# Nanobody replacements against a Sphingosinicellaceae zinc-binding domain-containing protein

The surface this nanobody covered combined two adjacent helical leucines, several aromatic side chains and polar loops with accessible backbone. It belonged to a zinc-binding domain-containing protein from Sphingosinicellaceae.

Target: MPERKFPDTWVHQHRVHDAGLLGYTVELTCPGCGRVRGFDPYALWWLFEQRGWDDRLKHVPRRFRCTPCYIARRRVVRPTLRITNDPATDDTLKRPDALTWKKSVKRRQT

Starting nanobody: QVQLQESGGGLVQAGGSLRLSCAASGRTDIIVAMGWFRQAPGKEREFVAAISWLGGITNYADSVKGRFTISRDNAKNTVYLQMNSLKPEDTAVYYCAAKSFENRPGEYAYWGQGTQVTVSS

This is the structural model for those sequences.
Amino acid sequence: MPERKFPDTWVHQHRVHDAGLLGYTVELTCPGCGRVRGFDPYALWWLFEQRGWDDRLKHVPRRFRCTPCYIARRRVVRPTLRITNDPATDDTLKRPDALTWKKSVKRRQT
Amino acid sequence: QVQLQESGGGLVQAGGSLRLSCAASGRTDIIVAMGWFRQAPGKEREFVAAISWLGGITNYADSVKGRFTISRDNAKNTVYLQMNSLKPEDTAVYYCAAKSFENRPGEYAYWGQGTQVTVSS
């Protein structure tokens, strides 16, 4: 399914949690080697929640580095981020249970 | 598991308005978001708008911002697309789609059959 790039202004105004609300994949791309990771938004949100990290989308890339680039050249390369309707491809993170997610939605509806 | 039925399409003059509806039935408790896509003849299907099932977070394609509004009626399990200031280039088959928590993230797994919108000059 061909998906157009979503506007950067949406990303700058929203959080990983919002990507979960709309079911968007959070896609990180290494500008150094082109490696792409498409994250499950619920699992990504849960990682940030457990770590106590600010989940604004514009701040997500600072928490990641490209592992191949670091291993090969000892360079810390931060990814670029977009949201997509493409299926998530990364399976390294676990989702929160349904109750945990539901409570987070209720907490943010104010 | 989830069935989607669009309605409200038709023929309208440029500058006019239409309201599309999409009724969800079946296992609606698993829906996380619903959206609208459109496809004109010979073109790729394109994103129009989406709304979260809870929380009311929306996203719109740039081409429709300010003209189209997506909304949800929780009691009716229905999503609407209010289309104002219609242009001939809005002519397309409009599809309702839904994402569920049980599907792979990112994918719209459920699709309606589409409703034709034709905007004449």

All structures and binding effects were computed, not measured. Numbering is sequential along each chain, with no antibody scheme. Each candidate was compared with its parent sequence, the best design up to that point.

## Asparagine 59 to tryptophan, phenylalanine 101 to isoleucine

In CDR2, Asn59 touched target Trp10 and hydrogen-bonded to Tyr24. In CDR3, Phe101 lay against target Tyr42 and Arg95. The pair was judged likely to be very detrimental to binding. No reliable pose emerged, leaving the cause unresolved.

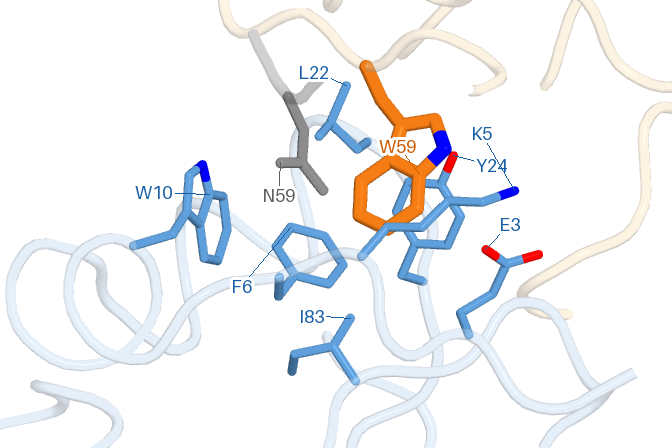
Asparagine 59 to tryptophan near target Trp10 and Tyr24, with the old side chain gray, the new orange and the target blue. The close-ups each come from a single predicted structure, whose polar contacts are dashed; the text counts only contacts that most of the models share.

## Lysine 99 to phenylalanine

Lys99 in CDR3 hydrogen-bonded to the target's Asn85 and its backbone at Leu22 and Gly23. The replacement was predicted to reduce affinity. The ring met target Gly23 and Tyr42, but packing apparently could not repay the lost bonds.

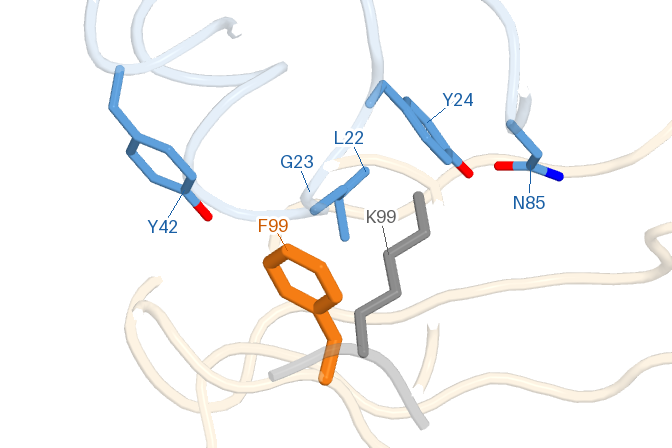
Lysine 99 to phenylalanine near target Leu22, Gly23 and Asn85.

## Glycine 55 to leucine

Gly55 in CDR2 only grazed target Gln109. The computed verdict was stabilizing for binding, and leucine was carried forward. It reached target Leu21, Val105, Arg108 and Gln109, probably burying nonpolar surface that glycine had left uncovered.

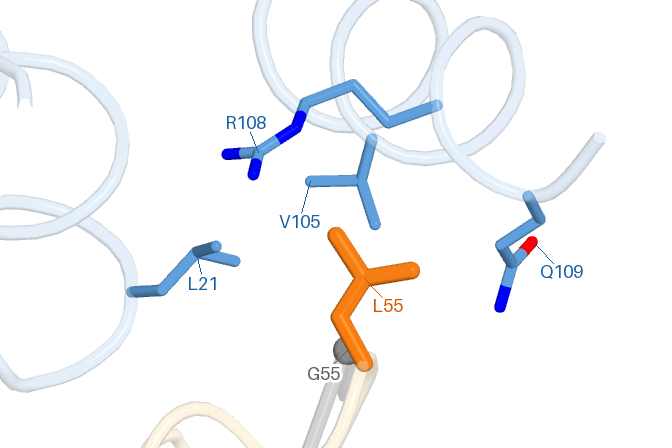
Glycine 55 to leucine near target Leu21, Val105, Arg108 and Gln109.

## Serine 52 to tryptophan, glycine 106 to tyrosine

Ser52 in CDR2 sat against target Leu21 and Leu22, while Gly106 in CDR3 shared a backbone hydrogen bond with target Gly23. The predicted call was greatly reduced binding. No dependable pose remained; either ring may have crowded a close approach.

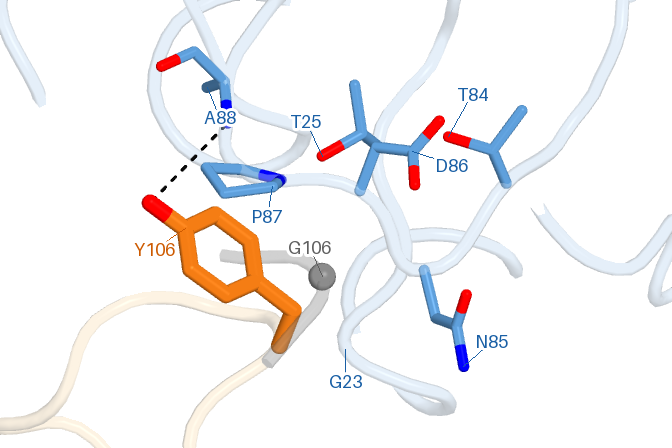
Glycine 106 to tyrosine near target Gly23 and Asn85.

## Valine 32 to asparagine, leucine 55 to glycine

Val32 in CDR1 skimmed target Leu21 and Tyr42, and binder Leu55 covered the patch around target Val105. Modelled affinity turned out lower. Asn32 hydrogen-bonded to target Gly20, Leu21 and Tyr42, but the leucine's packing vanished, as did binder Lys99's bond to target Asn85. Undoing the earlier gain probably outweighed the new bonds.

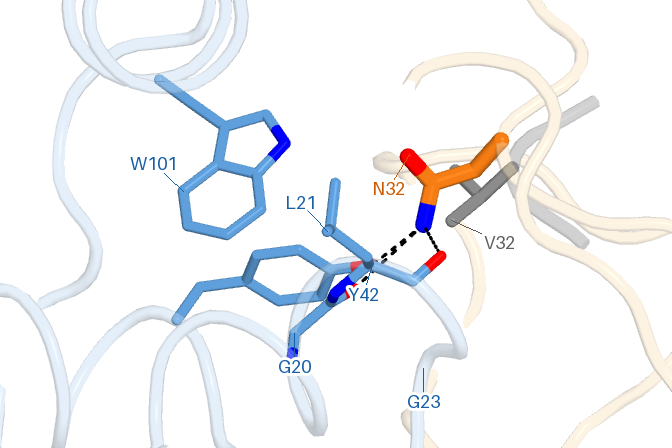
Valine 32 to asparagine near target Gly20, Leu21 and Tyr42.

## Tyrosine 108 to phenylalanine

Tyr108 in CDR3 rested on target Asn85. Relative to the parent sequence, the replacement was expected to harm binding. Phenylalanine hardly reached that asparagine, suggesting that the hydroxyl helped maintain contact with its polar side chain.

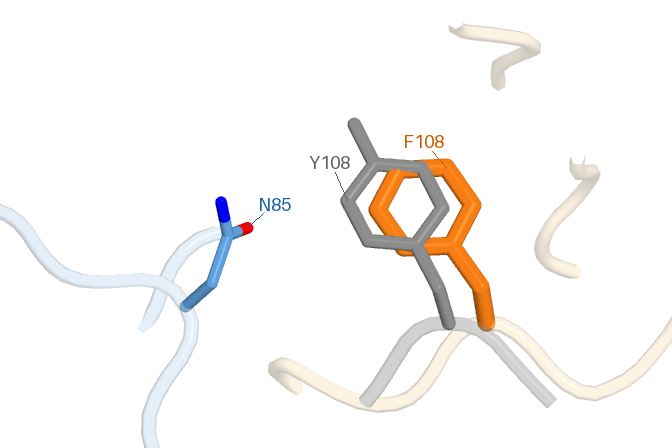
Tyrosine 108 to phenylalanine beside target Asn85.

## Asparagine 59 to phenylalanine, phenylalanine 101 to tryptophan

Binder Asn59 contacted target Trp10 and Tyr24, and binder Phe101 met target Tyr42 and Trp101. This candidate was predicted to lose affinity. The new phenylalanine touched target Phe6, Pro7 and Trp10, and the tryptophan added target Ala98. The hydrogen bond to target Tyr24 was gone, a plausible cause that the pair could not isolate.

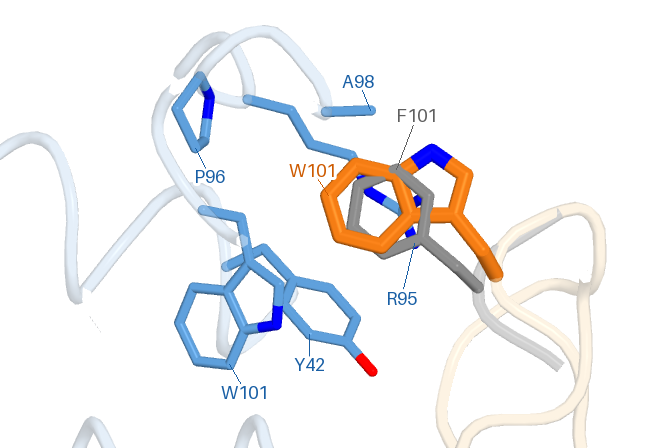
Binder phenylalanine 101 to tryptophan near target Tyr42, Ala98 and Trp101.

## Asparagine 103 to alanine, proline 105 to alanine

In CDR3, Asn103 brushed target Arg95, and Pro105 lay on target Asp40, Pro41 and Ala88. The modelled verdict favored binding, so both alanines were kept. Ala105 stopped packing against target Ala88 but retained their backbone hydrogen bond, while Ala103 stayed peripheral. These contacts did not explain the gain.

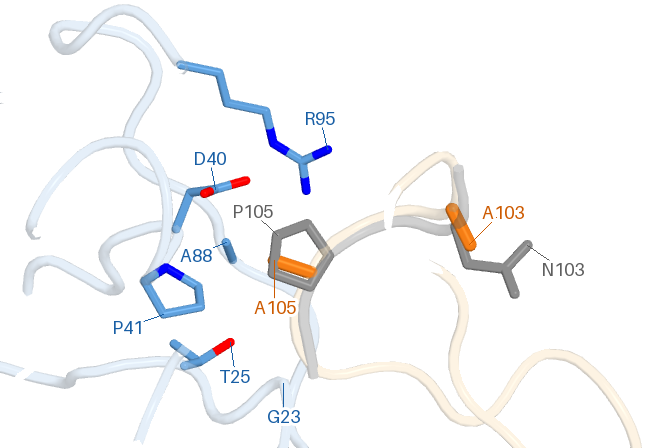
Asparagine 103 and proline 105 to alanine near target Asp40, Ala88 and Arg95.

## Serine 52 to tyrosine, phenylalanine 101 to leucine

Binder Ser52 touched target Leu21, and binder Phe101 met target Tyr42, Ala98 and Trp101. The prediction was much weaker binding. The complex had no trustworthy pose. Crowding at binder position 52 was again plausible, though the leucine could have contributed.

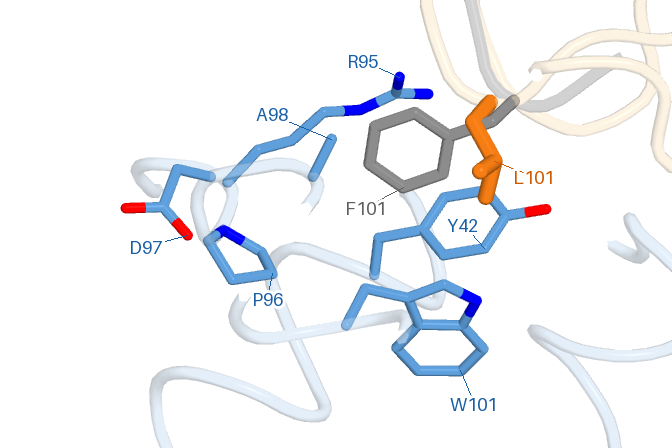
Phenylalanine 101 to leucine near target Tyr42 and Trp101.

## Leucine 54 to histidine, isoleucine 57 to valine

In CDR2, Leu54 contacted target Val105, and Ile57 contacted target Leu22. Computed affinity came out higher, and both replacements entered the parent sequence. Each kept its partner, and Val57 also met target Asp18. The shorter side chain may have seated better, but neither change was tested alone.

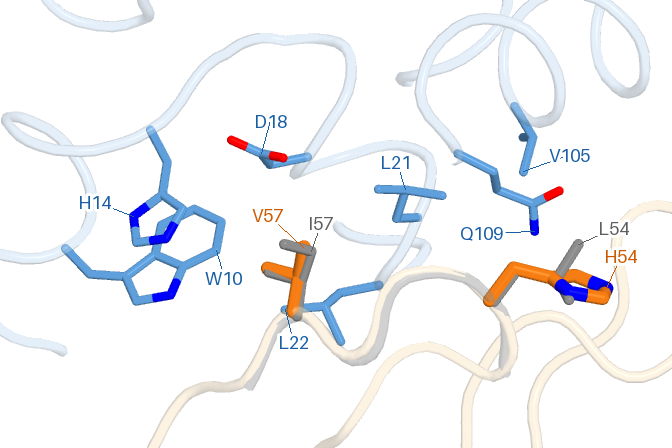
Leucine 54 to histidine and isoleucine 57 to valine near target Asp18, Leu22 and Val105.

## Leucine 55 to alanine, glycine 106 to phenylalanine

Binder Leu55 bridged target Leu21 and the Val105 patch; binder Gly106 bonded to target Gly23. Together the replacements were expected to be strongly detrimental to binding. Alanine retained only target Leu21. Phenylalanine touched target Gly23, Pro41, Tyr42 and Arg95 but lost the backbone bond, so both loops probably suffered.

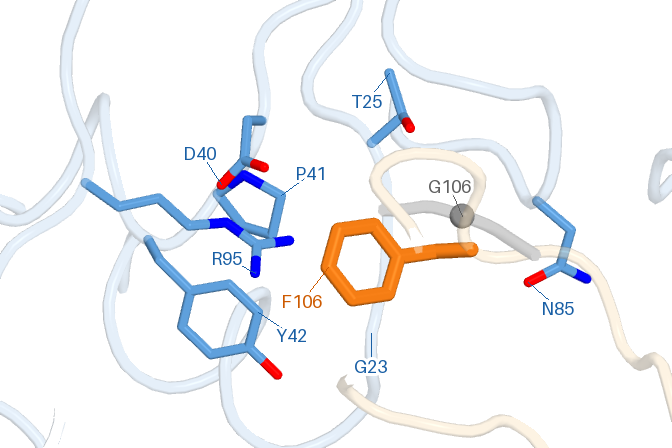
Glycine 106 to phenylalanine near target Gly23, Pro41 and Tyr42.

## Isoleucine 51 to valine, phenylalanine 101 to glutamate

Ile51 in CDR2 grazed target Leu22, while binder Phe101 lay against target Tyr42, Ala98 and Trp101. The candidate was predicted to roughly preserve affinity and was not adopted. Valine remained marginal, and glutamate made no lasting contact. The ring apparently mattered less than its contacts implied.

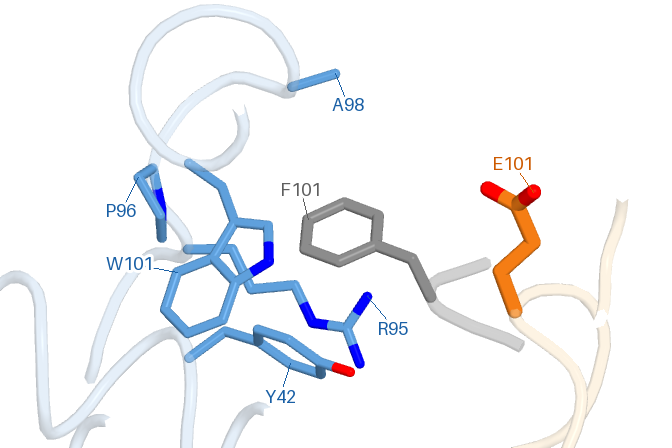
Phenylalanine 101 to glutamate near target Tyr42, Arg95 and Trp101.

## Alanine 103 to valine

Binder Ala103 hydrogen-bonded through its backbone to target Arg95. The computed verdict was destabilizing for binding. That bond survived, so contacts offered no explanation; branched valine may have suited the loop's shape less well.

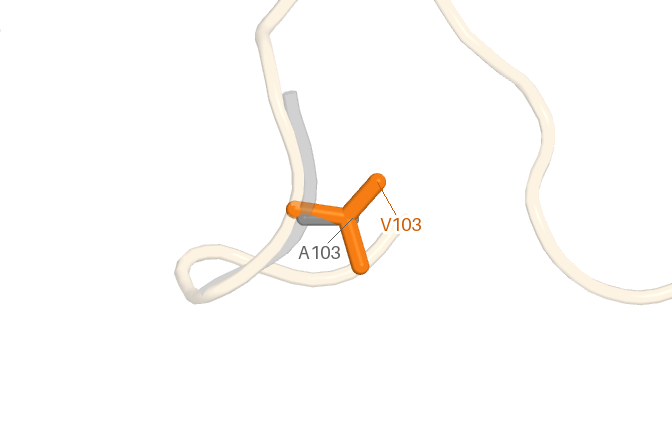
Alanine 103 to valine, with no target residue close enough to draw.

## Glycine 106 to aspartate, glutamate 107 to aspartate

In CDR3, Gly106 bonded to target Gly23, and Glu107 skimmed target Asn85. The predicted call was sharply reduced binding. Asp106 merely brushed target Pro87, Asp107 had no stable partner, and backbone bonds to target Gly23 and Ala88 were lost. This stretch of loop had probably been displaced.

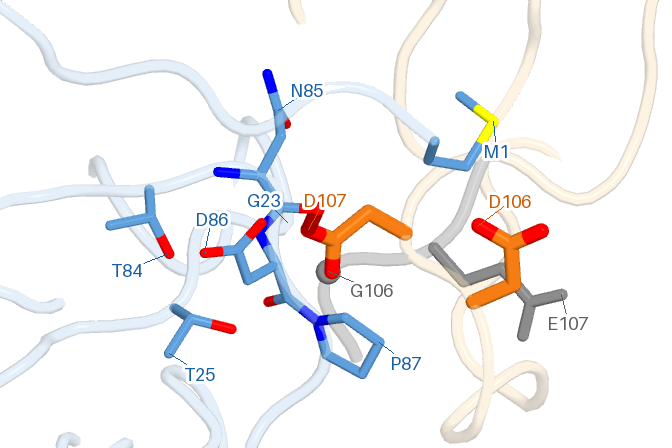
Glycine 106 and glutamate 107 to aspartate near target Gly23 and Pro87, with the old binder laid onto the new pose.

## Asparagine 59 to valine

Binder Asn59 touched target Trp10 and hydrogen-bonded to Tyr24. Predicted affinity turned out far lower. Valine contacted both rings and target Phe6, but its side chain could not hydrogen-bond. This single replacement suggested that the amide was worth more than extra nonpolar contact.

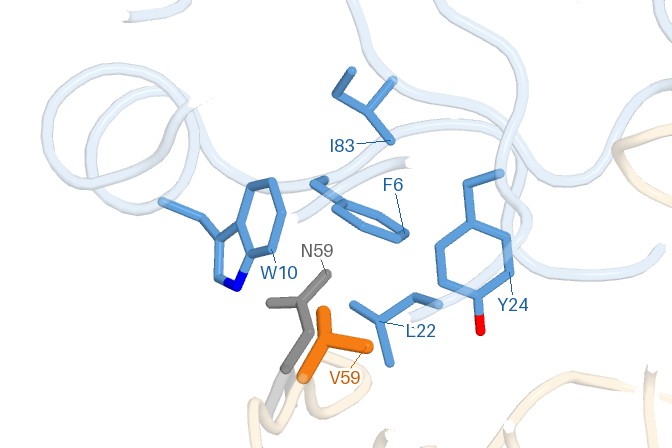
Asparagine 59 to valine near target Phe6, Trp10 and Tyr24.

## Lysine 99 to proline

Binder Lys99 still bonded to target Leu22, Gly23 and Asn85. Proline was expected to impair binding relative to the parent sequence. It kept only packing against target Gly23. As with phenylalanine, the likely cost was the missing hydrogen-bond donor.

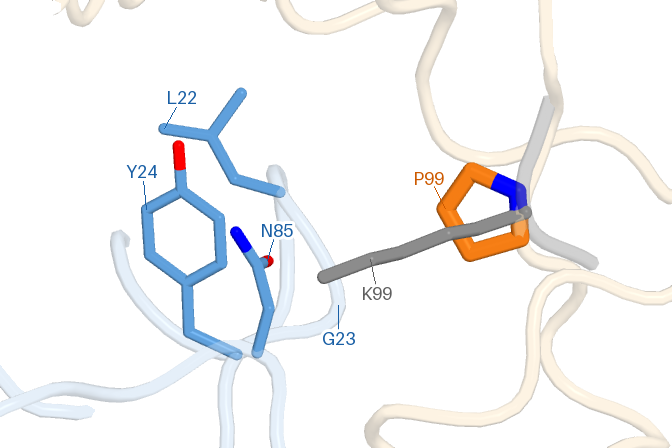
Lysine 99 to proline near target Gly23 and Asn85.

## Valine 32 to leucine, alanine 33 to glycine

In CDR1, Val32 and Ala33 covered target Leu21 and Leu22, respectively. The pair was predicted to reduce affinity greatly. Leu32 met target Tyr42 instead, and Gly33 held no contact, probably leaving the target's leucines less buried.

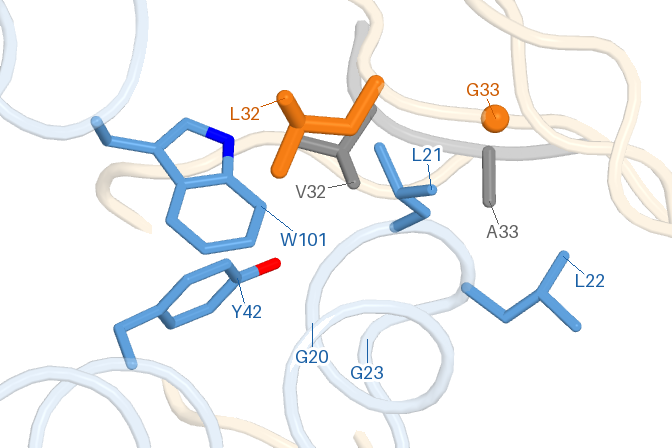
Valine 32 to leucine and alanine 33 to glycine near target Leu21, Leu22 and Tyr42.

## Valine 57 to threonine, glutamate 107 to tyrosine

Binder Val57 rested on target Asp18 and Leu22; binder Glu107 grazed target Asn85. The modelled verdict was unfavorable for binding. Tyrosine reached target Pro87, but threonine made only glancing contacts. Its hydroxyl may have suited the leucine patch poorly, though the two effects were not separated.

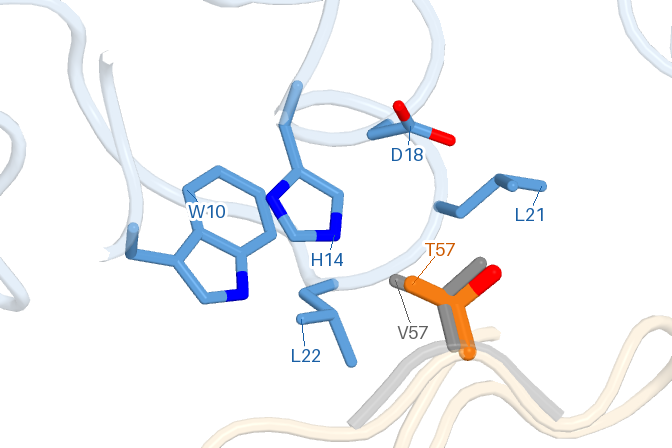
Valine 57 to threonine near target Asp18 and Leu22.

## Serine 52 to threonine, tyrosine 108 to glutamine

Binder Ser52 contacted target Leu21, and binder Tyr108 contacted target Asn85. The computed call was much weaker binding. No credible pose remained to explain it. Both positions had figured in earlier losses, so either could have been responsible.

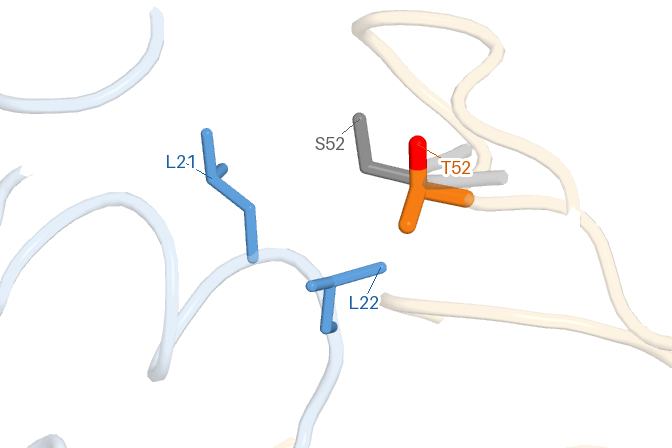
Serine 52 to threonine near target Leu21 and Leu22.

## The resulting design and what the predictions favored

The best design was: QVQLQESGGGLVQAGGSLRLSCAASGRTDIIVAMGWFRQAPGKEREFVAAISWHLGVTNYADSVKGRFTISRDNAKNTVYLQMNSLKPEDTAVYYCAAKSFEARAGEYAYWGQGTQVTVSS

It carried leucine 54 to histidine, glycine 55 to leucine, isoleucine 57 to valine, asparagine 103 to alanine and proline 105 to alanine. Its predicted binding was far better than the starting nanobody's, with a confidently modelled interface.

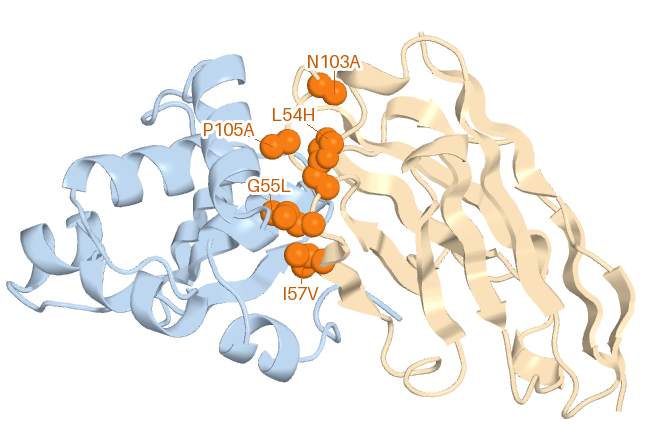
The final complex, with the target pale blue, the binder pale orange and the changed side chains as orange spheres.

The predictions favored compact, mostly nonpolar cover over target Leu21 and Leu22, supplied by binder Val32, Ala33, Ser52 and Val57. Binder Leu55 extended that cover toward target Val105 and was the only gain traced to one replacement.

They also favored specific polar partners: binder Asn59 for target Tyr24, binder Lys99 for the target's Leu22–Gly23 backbone and Asn85, and binder Tyr108 beside that same asparagine. In CDR3, small residues at 103, 105 and 106 went with backbone hydrogen bonds to the target, whereas the ring at 101 appeared dispensable.

On the binder, the predictions argued against trading the hydrogen bonds at 59 or 99 for hydrophobic contact, removing the hydroxyl at 108, or placing valine at 103. Enlarging 52 or 106 also looked worth avoiding: although tested only in pairs, it always accompanied a large predicted loss.